The starting design was a 118-residue nanobody modelled against a helix-turn-helix domain protein from Bacillota.

Target sequence: MPFKKVNVKDEINKRLENDAELKKAYDCAQLEYEVLKQLVKMRKEMGFSQSDVAKKSGLTQQMVSRIETVGNSPTLRNFIKYVDSLGLEIKLEKKNTDVEYSKM

Starting nanobody: QWQLVESGGGLVQAGGSLRLSCTASGFDFGILLSGWYRQTAGNEREWVAFIVSFGYASYADSVKGRFTISRDNAKNTVYLQMNSLKPEDTAVYYCAAGEGFDPDDLHWGQGTPVTVSS

In silico complex, binder last:
Amino acid sequence: MPFKKVNVKDEINKRLENDAELKKAYDCAQLEYEVLKQLVKMRKEMGFSQSDVAKKSGLTQQMVSRIETVGNSPTLRNFIKYVDSLGLEIKLEKKNTDVEYSKM
Amino acid sequence: QWQLVESGGGLVQAGGSLRLSCTASGFDFGILLSGWYRQTAGNEREWVAFIVSFGYASYADSVKGRFTISRDNAKNTVYLQMNSLKPEDTAVYYCAAGEGFDPDDLHWGQGTPVTVSS
């Protein structure tokens, strides 16, 4: 490495502990990343290009690319078109709140 | 597969401004977390700022009010706007960025030197 890593995790954790809005934004971004990573993995496993998805969804290829990139905040309607083009459905499940443990 | 390329460093007079850029390539999903560090000759590395993909930012006390971190998600680029520069800001500035799950696994640029003269 070109230089030694300096407690980057500790600095991030300190800021997250002391700034509730930053913590909320950080957690939201991490969930967005996890969802998009899984969707892109599924698209690639099906053998679809972004262009293929654009044709199937009625979105532009540019919009498909933006949907697949963290931080672009697509409209709900465009996100649903994207998900539907992959042959997927969206299900909502309640979280378990009574026995949540950090084992993952 | 991935690269971070820093630019925008150089020589500037005290009180001046510079804008550093860090462009990421080879990522599938863009930059989730990014930040800047700096190191002066003979000193420990100092954290400067970081930003989350939604644009929320945090700063070291030494740069608050003078530096602004921002991002252009379409270009996978993170900027550090440095205003009211002081000789103490002289350092090599390093970009760090990651795609998500493991903040300990950030990727680092090669550094861009900044010199602030009186």
């Amino acid at each position: 490495m070109p230089f030694k890593k300096v407690n980057v995790k500790d600095e991030i954790n300190k800021r997250l502990e002391n700034d509730a809005e930053l913590k909320k934004a950080y957690d939201c971004a991490q969930l967005e990343y996890e969802v998009l990573k899984q969707l892109v993995k599924m698209r690639k496993e099906m053998g679809f290009s972004q262009s293929d998805v654009a044709k199937k969804s009625g979105l532009t290829q540019q919009m498909v690319s933006r949907i697949e990139t963290v931080g672009n905040s697509p409209t709900l309607r465009n996100f649903i078109k994207y998900v539907d083009s992959l042959g997927l459905e969206i299900k909502l499940e309640k979280k378990n709140t009574d026995v949540e443990y950090s084992k993952m | 597969q991935w690269q971070l390329v820093e630019s925008g460093g150089g020589l500037v007079q005290a009180g001046g401004s510079l804008r550093l850029s860090c462009t990421a390539s080879g990522f599938d999903f863009g930059i989730l977390l990014s930040g800047w560090y700096r190191q002066t000759a003979g000193n420990e590395r100092e954290w400067v700022a970081f930003i989350v993909s939604f644009g929320y930012a945090s700063y070291a006390d030494s740069v608050k009010g003078r530096f602004t971190i921002s991002r252009d998600n379409a270009k996978n680029t993170v900027y550090l706007q440095m205003n009211s520069l002081k000789p103490e800001d002289t350092a090599v500035y390093y970009c760090a960025a990651g795609e998500g799950f493991d903040p300990d696994d950030l990727h680092w640029g090669q550094g861009t030197p900044v010199t602030v003269s009186s």

All structures and binding outcomes here were computational estimates, and none was measured. Residues are numbered sequentially along each chain, not by an antibody scheme, and every edit was made to the binder.

The nanobody engaged the target with both its loops and its framework. CDR1 lay against the helical stretch from target Y26 to V40, CDR2 covered the surface around target L22 and A25, and CDR3 met target Y33. Framework side chains reached target F3, V8 and R15.

## Step 1: Y56→K

Y56 in CDR2 rested against target E21, L22 and A25. From what the model said, Y56→K likely had no effect on binding. Lysine kept those contacts and added a salt bridge to target E21, perhaps only enough to offset losing the ring. The starting sequence remained the working design.

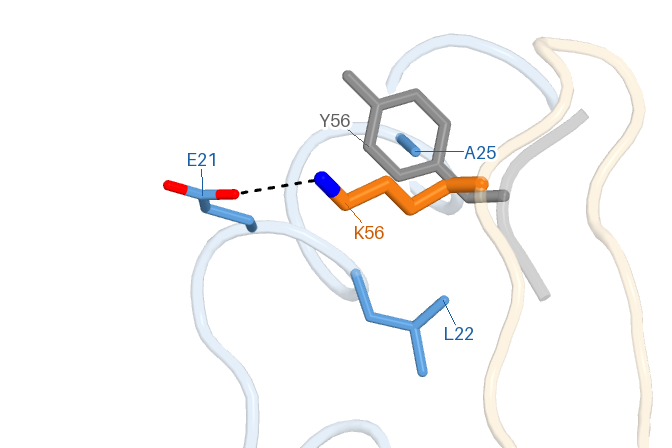
Y56→K beside target E21, L22 and A25, with the old side chain gray, the new one orange and target residues blue. In every panel, a dashed line is a polar contact in that particular model; only those that persist from model to model count as bonds in the text.

## Step 2: G98→V/G100→P

In CDR3, G98 had no consistent target partner and G100 grazed target Y33. Upon G98→V/G100→P, the complex was predicted to form more readily. Proline settled against target Y33, valine brushed target I12, and binder S58 gained a hydrogen bond to target D19. Replacing flexible glycines may have stiffened the loop while adding nonpolar surface, though neither edit was tested alone. Both entered the working design.

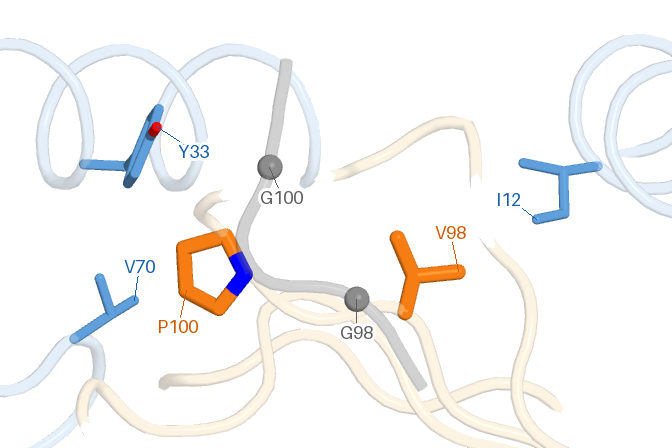
G98→V/G100→P with target I12, Y33 and V70.

## Step 3: F29→Q/D104→E

F29 in CDR1 contacted target V40 and shared a backbone hydrogen bond with target V70, while D104 in CDR3 formed a salt bridge with target K9. The variant's modelled grip neither tightened nor loosened. Glutamine kept just the backbone bond, which needs no particular side chain, and glutamate only skimmed target V6, V8 and K9. The ring and salt bridge seemed dispensable here. Neither edit was kept.

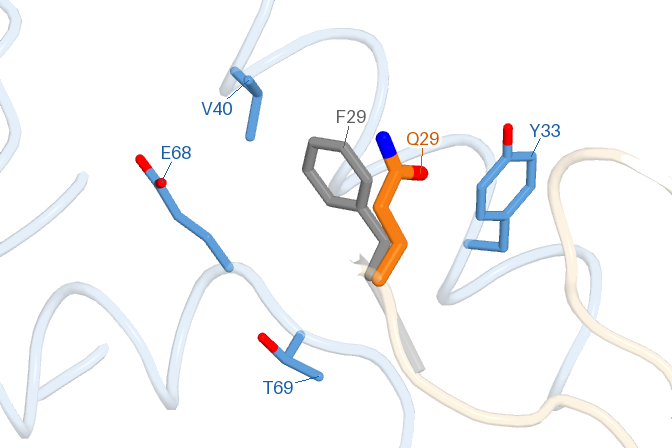
F29→Q with target Y33, V40, E68 and T69.

## Step 4: F54→Y/D104→R

F54 in CDR2 covered target A25, C28 and A29, and D104 paired with target K9. With F54→Y/D104→R, predicted affinity roughly matched the working design's. Tyrosine retained target C28, arginine grazed target V8, and binder E44 reached target K4. Tolerance of a charge reversal again suggested that the salt bridge mattered little. Both edits were set aside.

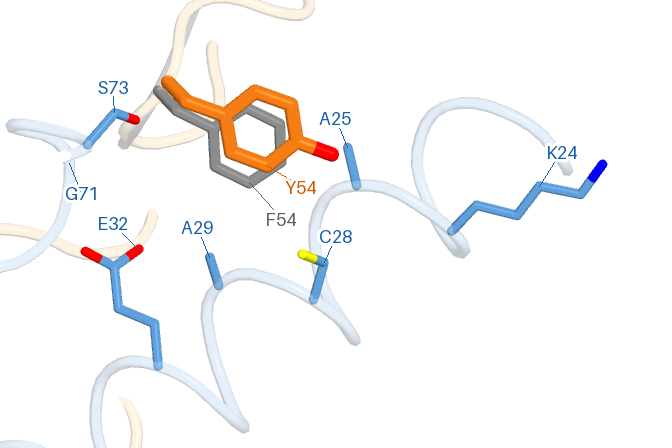
F54→Y near target A25, C28, A29 and E32.

## Step 5: Y56→R/P100→V

Y56 lay against target E21, L22 and A25, and P100 against target Y33. For this variant, binding was expected to be weaker than the working design's. Both replacements kept those partners and valine added target V70, but binder F29 lost target V40 and binder F54 lost target A25. Giving up proline's rigidity may have cost something, although arginine could also have been responsible. The pair was dropped.

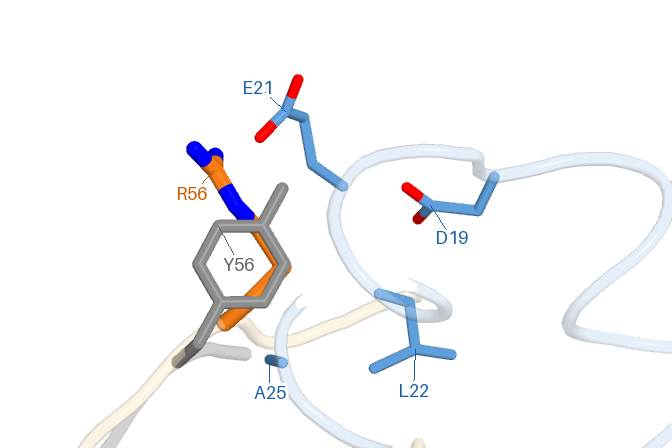
Y56→R with target D19, E21, L22 and A25.

## Step 6: D28→T

D28 in CDR1 made no lasting contact with the target. The D28→T variant's affinity was estimated to be close to that of the working design. Threonine found no partner either, which probably explained the indifference. Aspartate stayed.

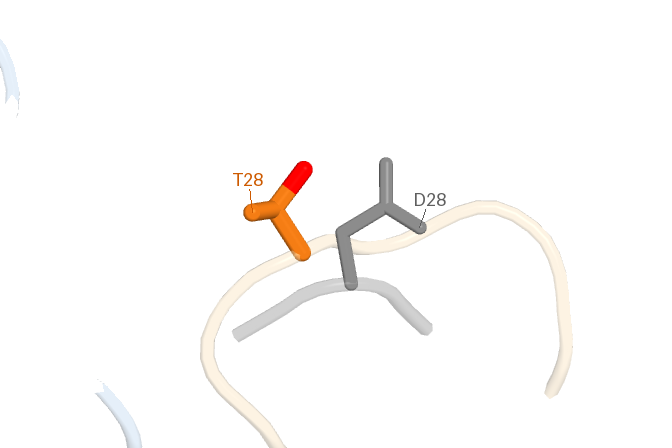
D28→T, with no target residue near enough to draw.

## Step 7: L33→A/Y56→N

Binder L33, in CDR1, leaned on target Y26, and binder Y56 on target E21, L22 and A25. According to the model, L33→A/Y56→N likely diminished binding. The variant could not be placed reliably on the target, so its contacts were unknown. Shrinking both side chains plausibly removed useful nonpolar surface. Neither edit was carried forward.

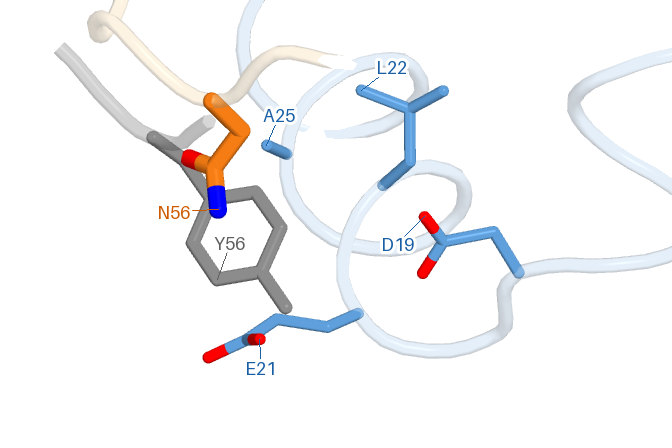
Y56→N with target D19, E21, L22 and A25.

## Step 8: F101→W

F101 in CDR3 sat against target Y33. Upon F101→W, the complex was predicted to form about as readily as before. Tryptophan met the same tyrosine and nothing more, so its larger ring apparently offered no advantage. The working design was unchanged.

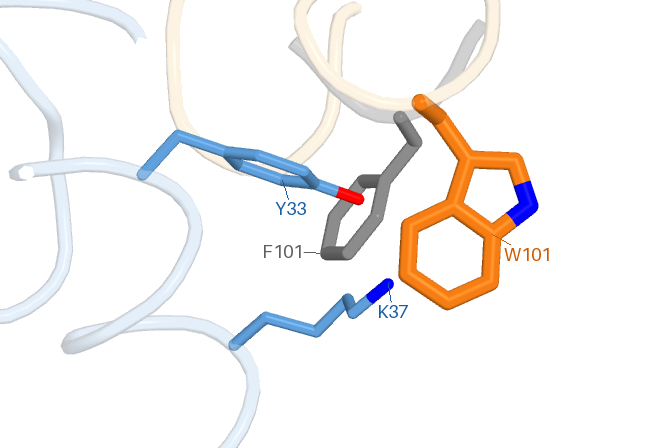
F101→W beside target Y33 and K37.

## Step 9: F54→K/L106→F

F54 touched target A25, C28 and A29, while L106 in CDR3 touched target V8. The variant's computed grip stayed about the same. Lysine held no stable contact, whereas phenylalanine spanned target V6 and V8. A loss at one site may have balanced a gain at the other, or both may have mattered little. The pair was not adopted.

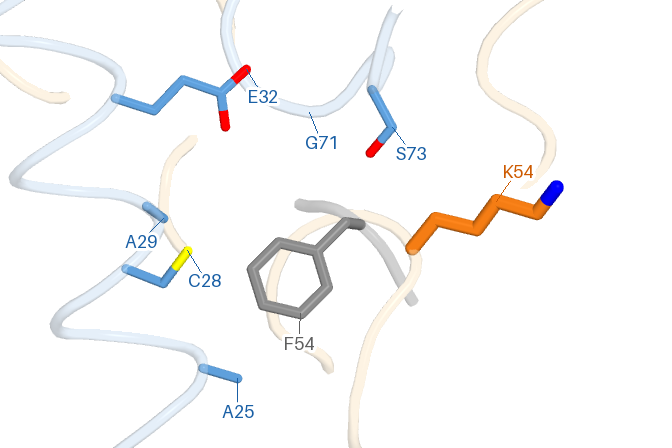
F54→K near target A25, C28, A29 and E32.

## Step 10: L33→M/Y56→L

Binder L33 contacted target Y26, and binder Y56 covered target E21, L22 and A25. With L33→M/Y56→L, predicted affinity decreased relative to the working design. Methionine reached target I12 as well as Y26, but leucine lost target L22. A poorer fit at either position could have caused the decline, even though both replacements were hydrophobic. Both were discarded.

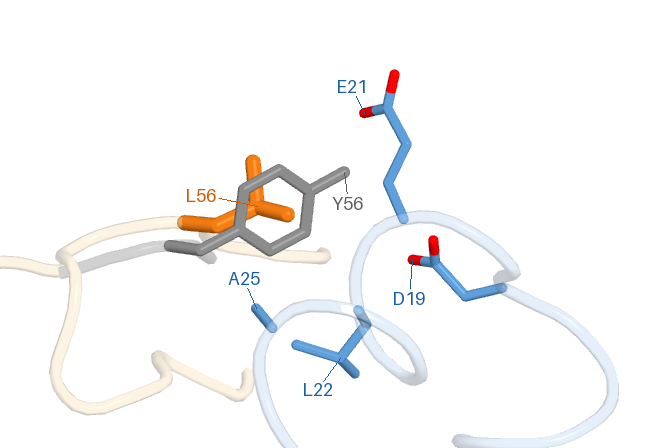
Y56→L with target D19, E21, L22 and A25.

## Step 11: F29→H

F29 met target V40 and hydrogen-bonded through its backbone to target V70. For F29→H, binding was expected to be on par with the working design's. Histidine only brushed target Y33 and V70, and binder Y94 lost target F3. The contacts did not explain why these losses were tolerated. Phenylalanine stayed.

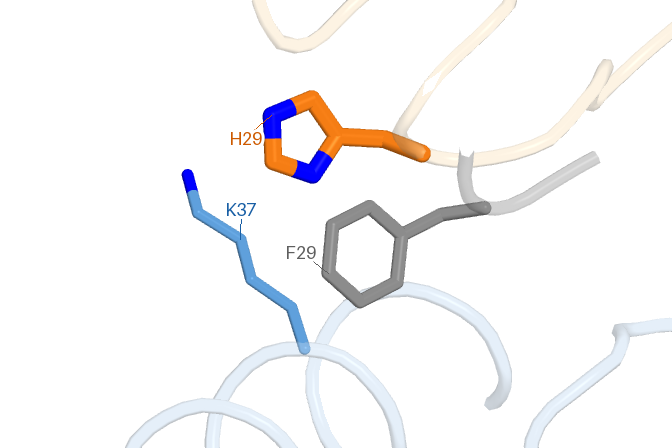
F29→H near target K37, with the old binder laid onto the new pose.

## Step 12: L106→W

L106 rested on target V8. The L106→W variant's affinity was estimated to be similar to the working design's. Tryptophan spread across target V8, K9 and I12, but accommodating its bulk may have cancelled the benefit of wider contact. The edit was not kept.

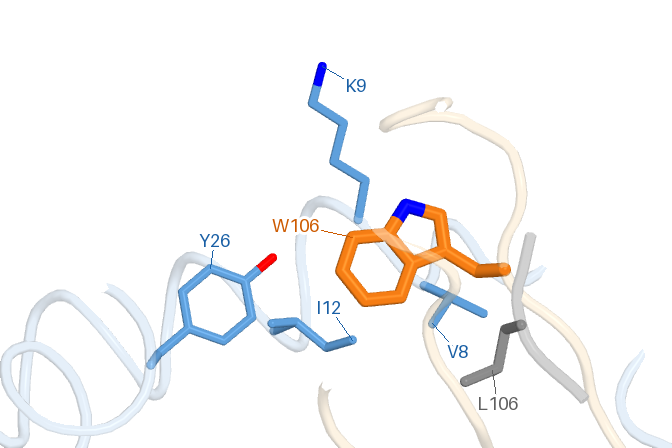
L106→W with target V8, K9, I12 and Y26.

## Step 13: F54→N/L106→F

F54 still lay over target A25, C28 and A29, and L106 over target V8. The model indicated that F54→N/L106→F likely enhanced binding. Asparagine merely grazed target A25, phenylalanine covered target V6, V8 and E11, and binder Y56 gained a hydrogen bond to target D19. This variant differed from that of step 9 only at position 54, so asparagine seemed to suit the site better than lysine, perhaps by letting CDR2 resettle. Both edits joined the working design.

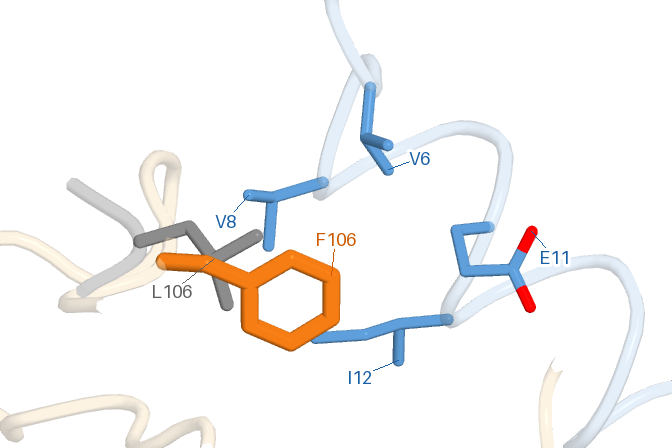
L106→F with target V6, V8, E11 and I12.

## Step 14: L33→F

Binder L33 sat against target Y26. Upon L33→F, the complex was predicted to form less readily. The ring touched both target I12 and Y26, but binder L32 lost target Y26 and binder Y37 lost its hydrogen bond to target E11. The larger side chain probably disturbed its neighbours' fit. Leucine was retained.

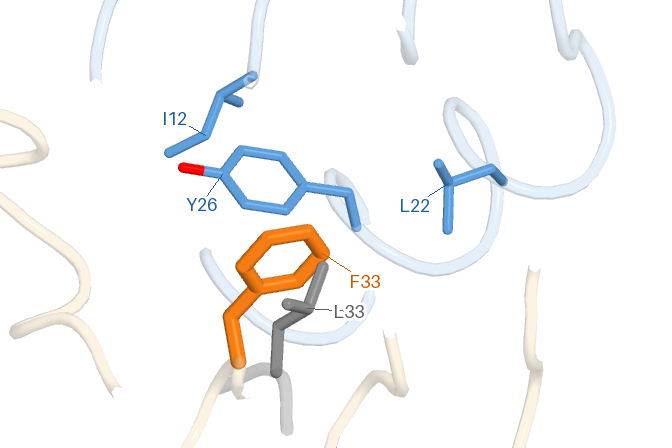
L33→F among target I12, L22 and Y26.

## Step 15: F101→E

By now F101 made only glancing contact with target Y33. The modelled grip of the F101→E variant tightened. Glutamate lay more fully against that tyrosine, and binder F29 gained contact with target K37. An acidic side chain may have suited a surface near this lysine, although no salt bridge appeared. The edit entered the working design.

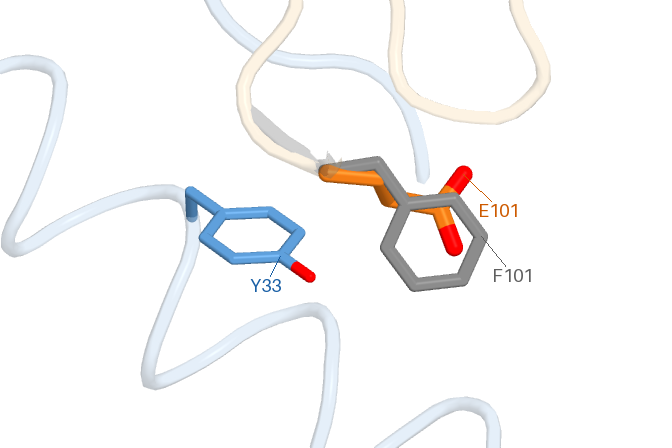
F101→E beside target Y33.

## Step 16: S53→R

S53 in CDR2 nestled against target V70. With S53→R, predicted affinity fell far below the working design's. Arginine contacted target V70 and G71 and hydrogen-bonded to the former's backbone, so the contacts alone did not explain the drop. Fitting a long, charged side chain against this target loop may have been costly. Serine stayed.

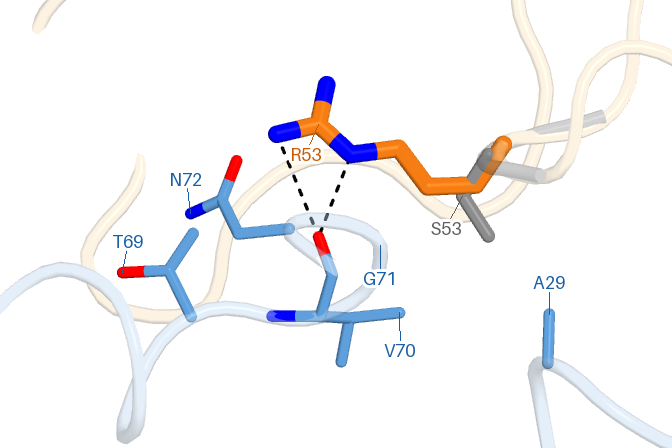
S53→R with target A29, T69, V70, G71 and N72.

## Step 17: F29→R/E101→M

F29 now lay among target Y33, L36, K37 and V40, and E101 against target Y33. For this variant, binding was expected to be weaker than the working design's. Arginine kept only target Y33 and the backbone bond to target V70, while methionine scarcely reached the tyrosine. Positive charge near target K37, lost packing or removal of the glutamate could each have contributed. Neither edit was kept.

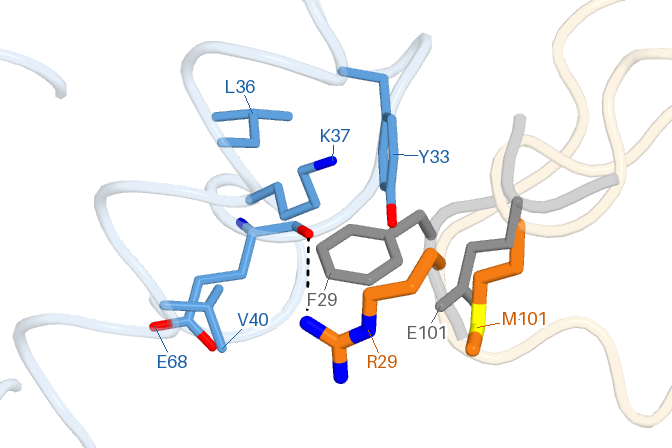
F29→R/E101→M with target Y33, L36, K37 and V40.

## Step 18: G30→Y/P100→L

G30 in CDR1 skimmed target T69, and P100 rested on target Y33. The G30→Y/P100→L variant's affinity was estimated to be far lower than that of the working design. Tyrosine met target Y33 and V70, leucine met target Q30 and Y33, and the binder shifted. Its E101 gained a salt bridge to target K37, but its F29 lost target Y33, K37 and V40. Added bulk at either site may have forced the move. Both edits were dropped.

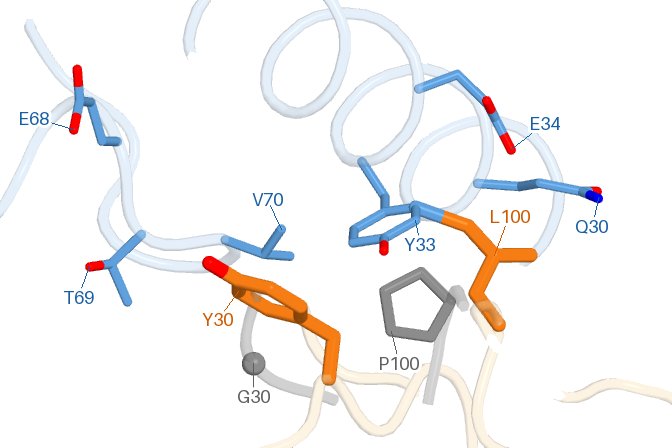
G30→Y/P100→L with target Q30, Y33, T69 and V70.

## The final design and the target's preferences

The best design of the series carried F54→N/G98→V/G100→P/F101→E/L106→F. It was predicted to bind far better than the start, with moderate confidence in the modelled interface.

Final nanobody: QWQLVESGGGLVQAGGSLRLSCTASGFDFGILLSGWYRQTAGNEREWVAFIVSNGYASYADSVKGRFTISRDNAKNTVYLQMNSLKPEDTAVYYCAAVEPEDPDDFHWGQGTPVTVSS

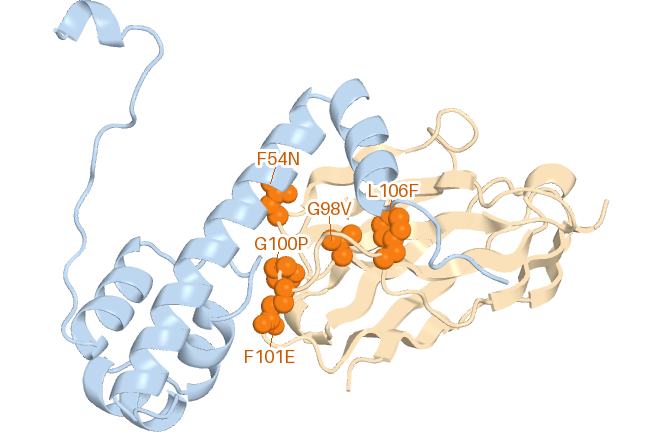
The whole final complex, with the target pale blue, the binder pale orange and side chains that differ from the start as orange spheres.

The predictions favored a binder that covered the target's helices with well-fitted, largely nonpolar side chains. In CDR3, V98 and F106 covered the patch at target V8 and I12, while P100 and E101 met target Y33. Among the retained edits, only the glutamate was shown to help on its own. Binder L32 and L33 lay against target Y26, and binder Y56 and S58 combined packing with hydrogen bonds to target D19. Binder aromatics W47 and F50 flanked target R15, and binder W108 met target F3.

The favored choices on the binder were leucine at 33, tyrosine or lysine at 56, valine with proline at 98 and 100, glutamate at 101, and asparagine at 54 with phenylalanine at 106. Binder positions 28 and 104 were tolerant, and F29 could give way to glutamine or histidine in an earlier working design. The predictions argued against an aromatic ring at binder position 33 and, with less certainty because the edits were paired, against replacing P100 or putting arginine at 29. The largest predicted losses came in variants that placed bulky side chains beside the target's T69 to G71 loop, which favored keeping binder S53, and probably G30, small.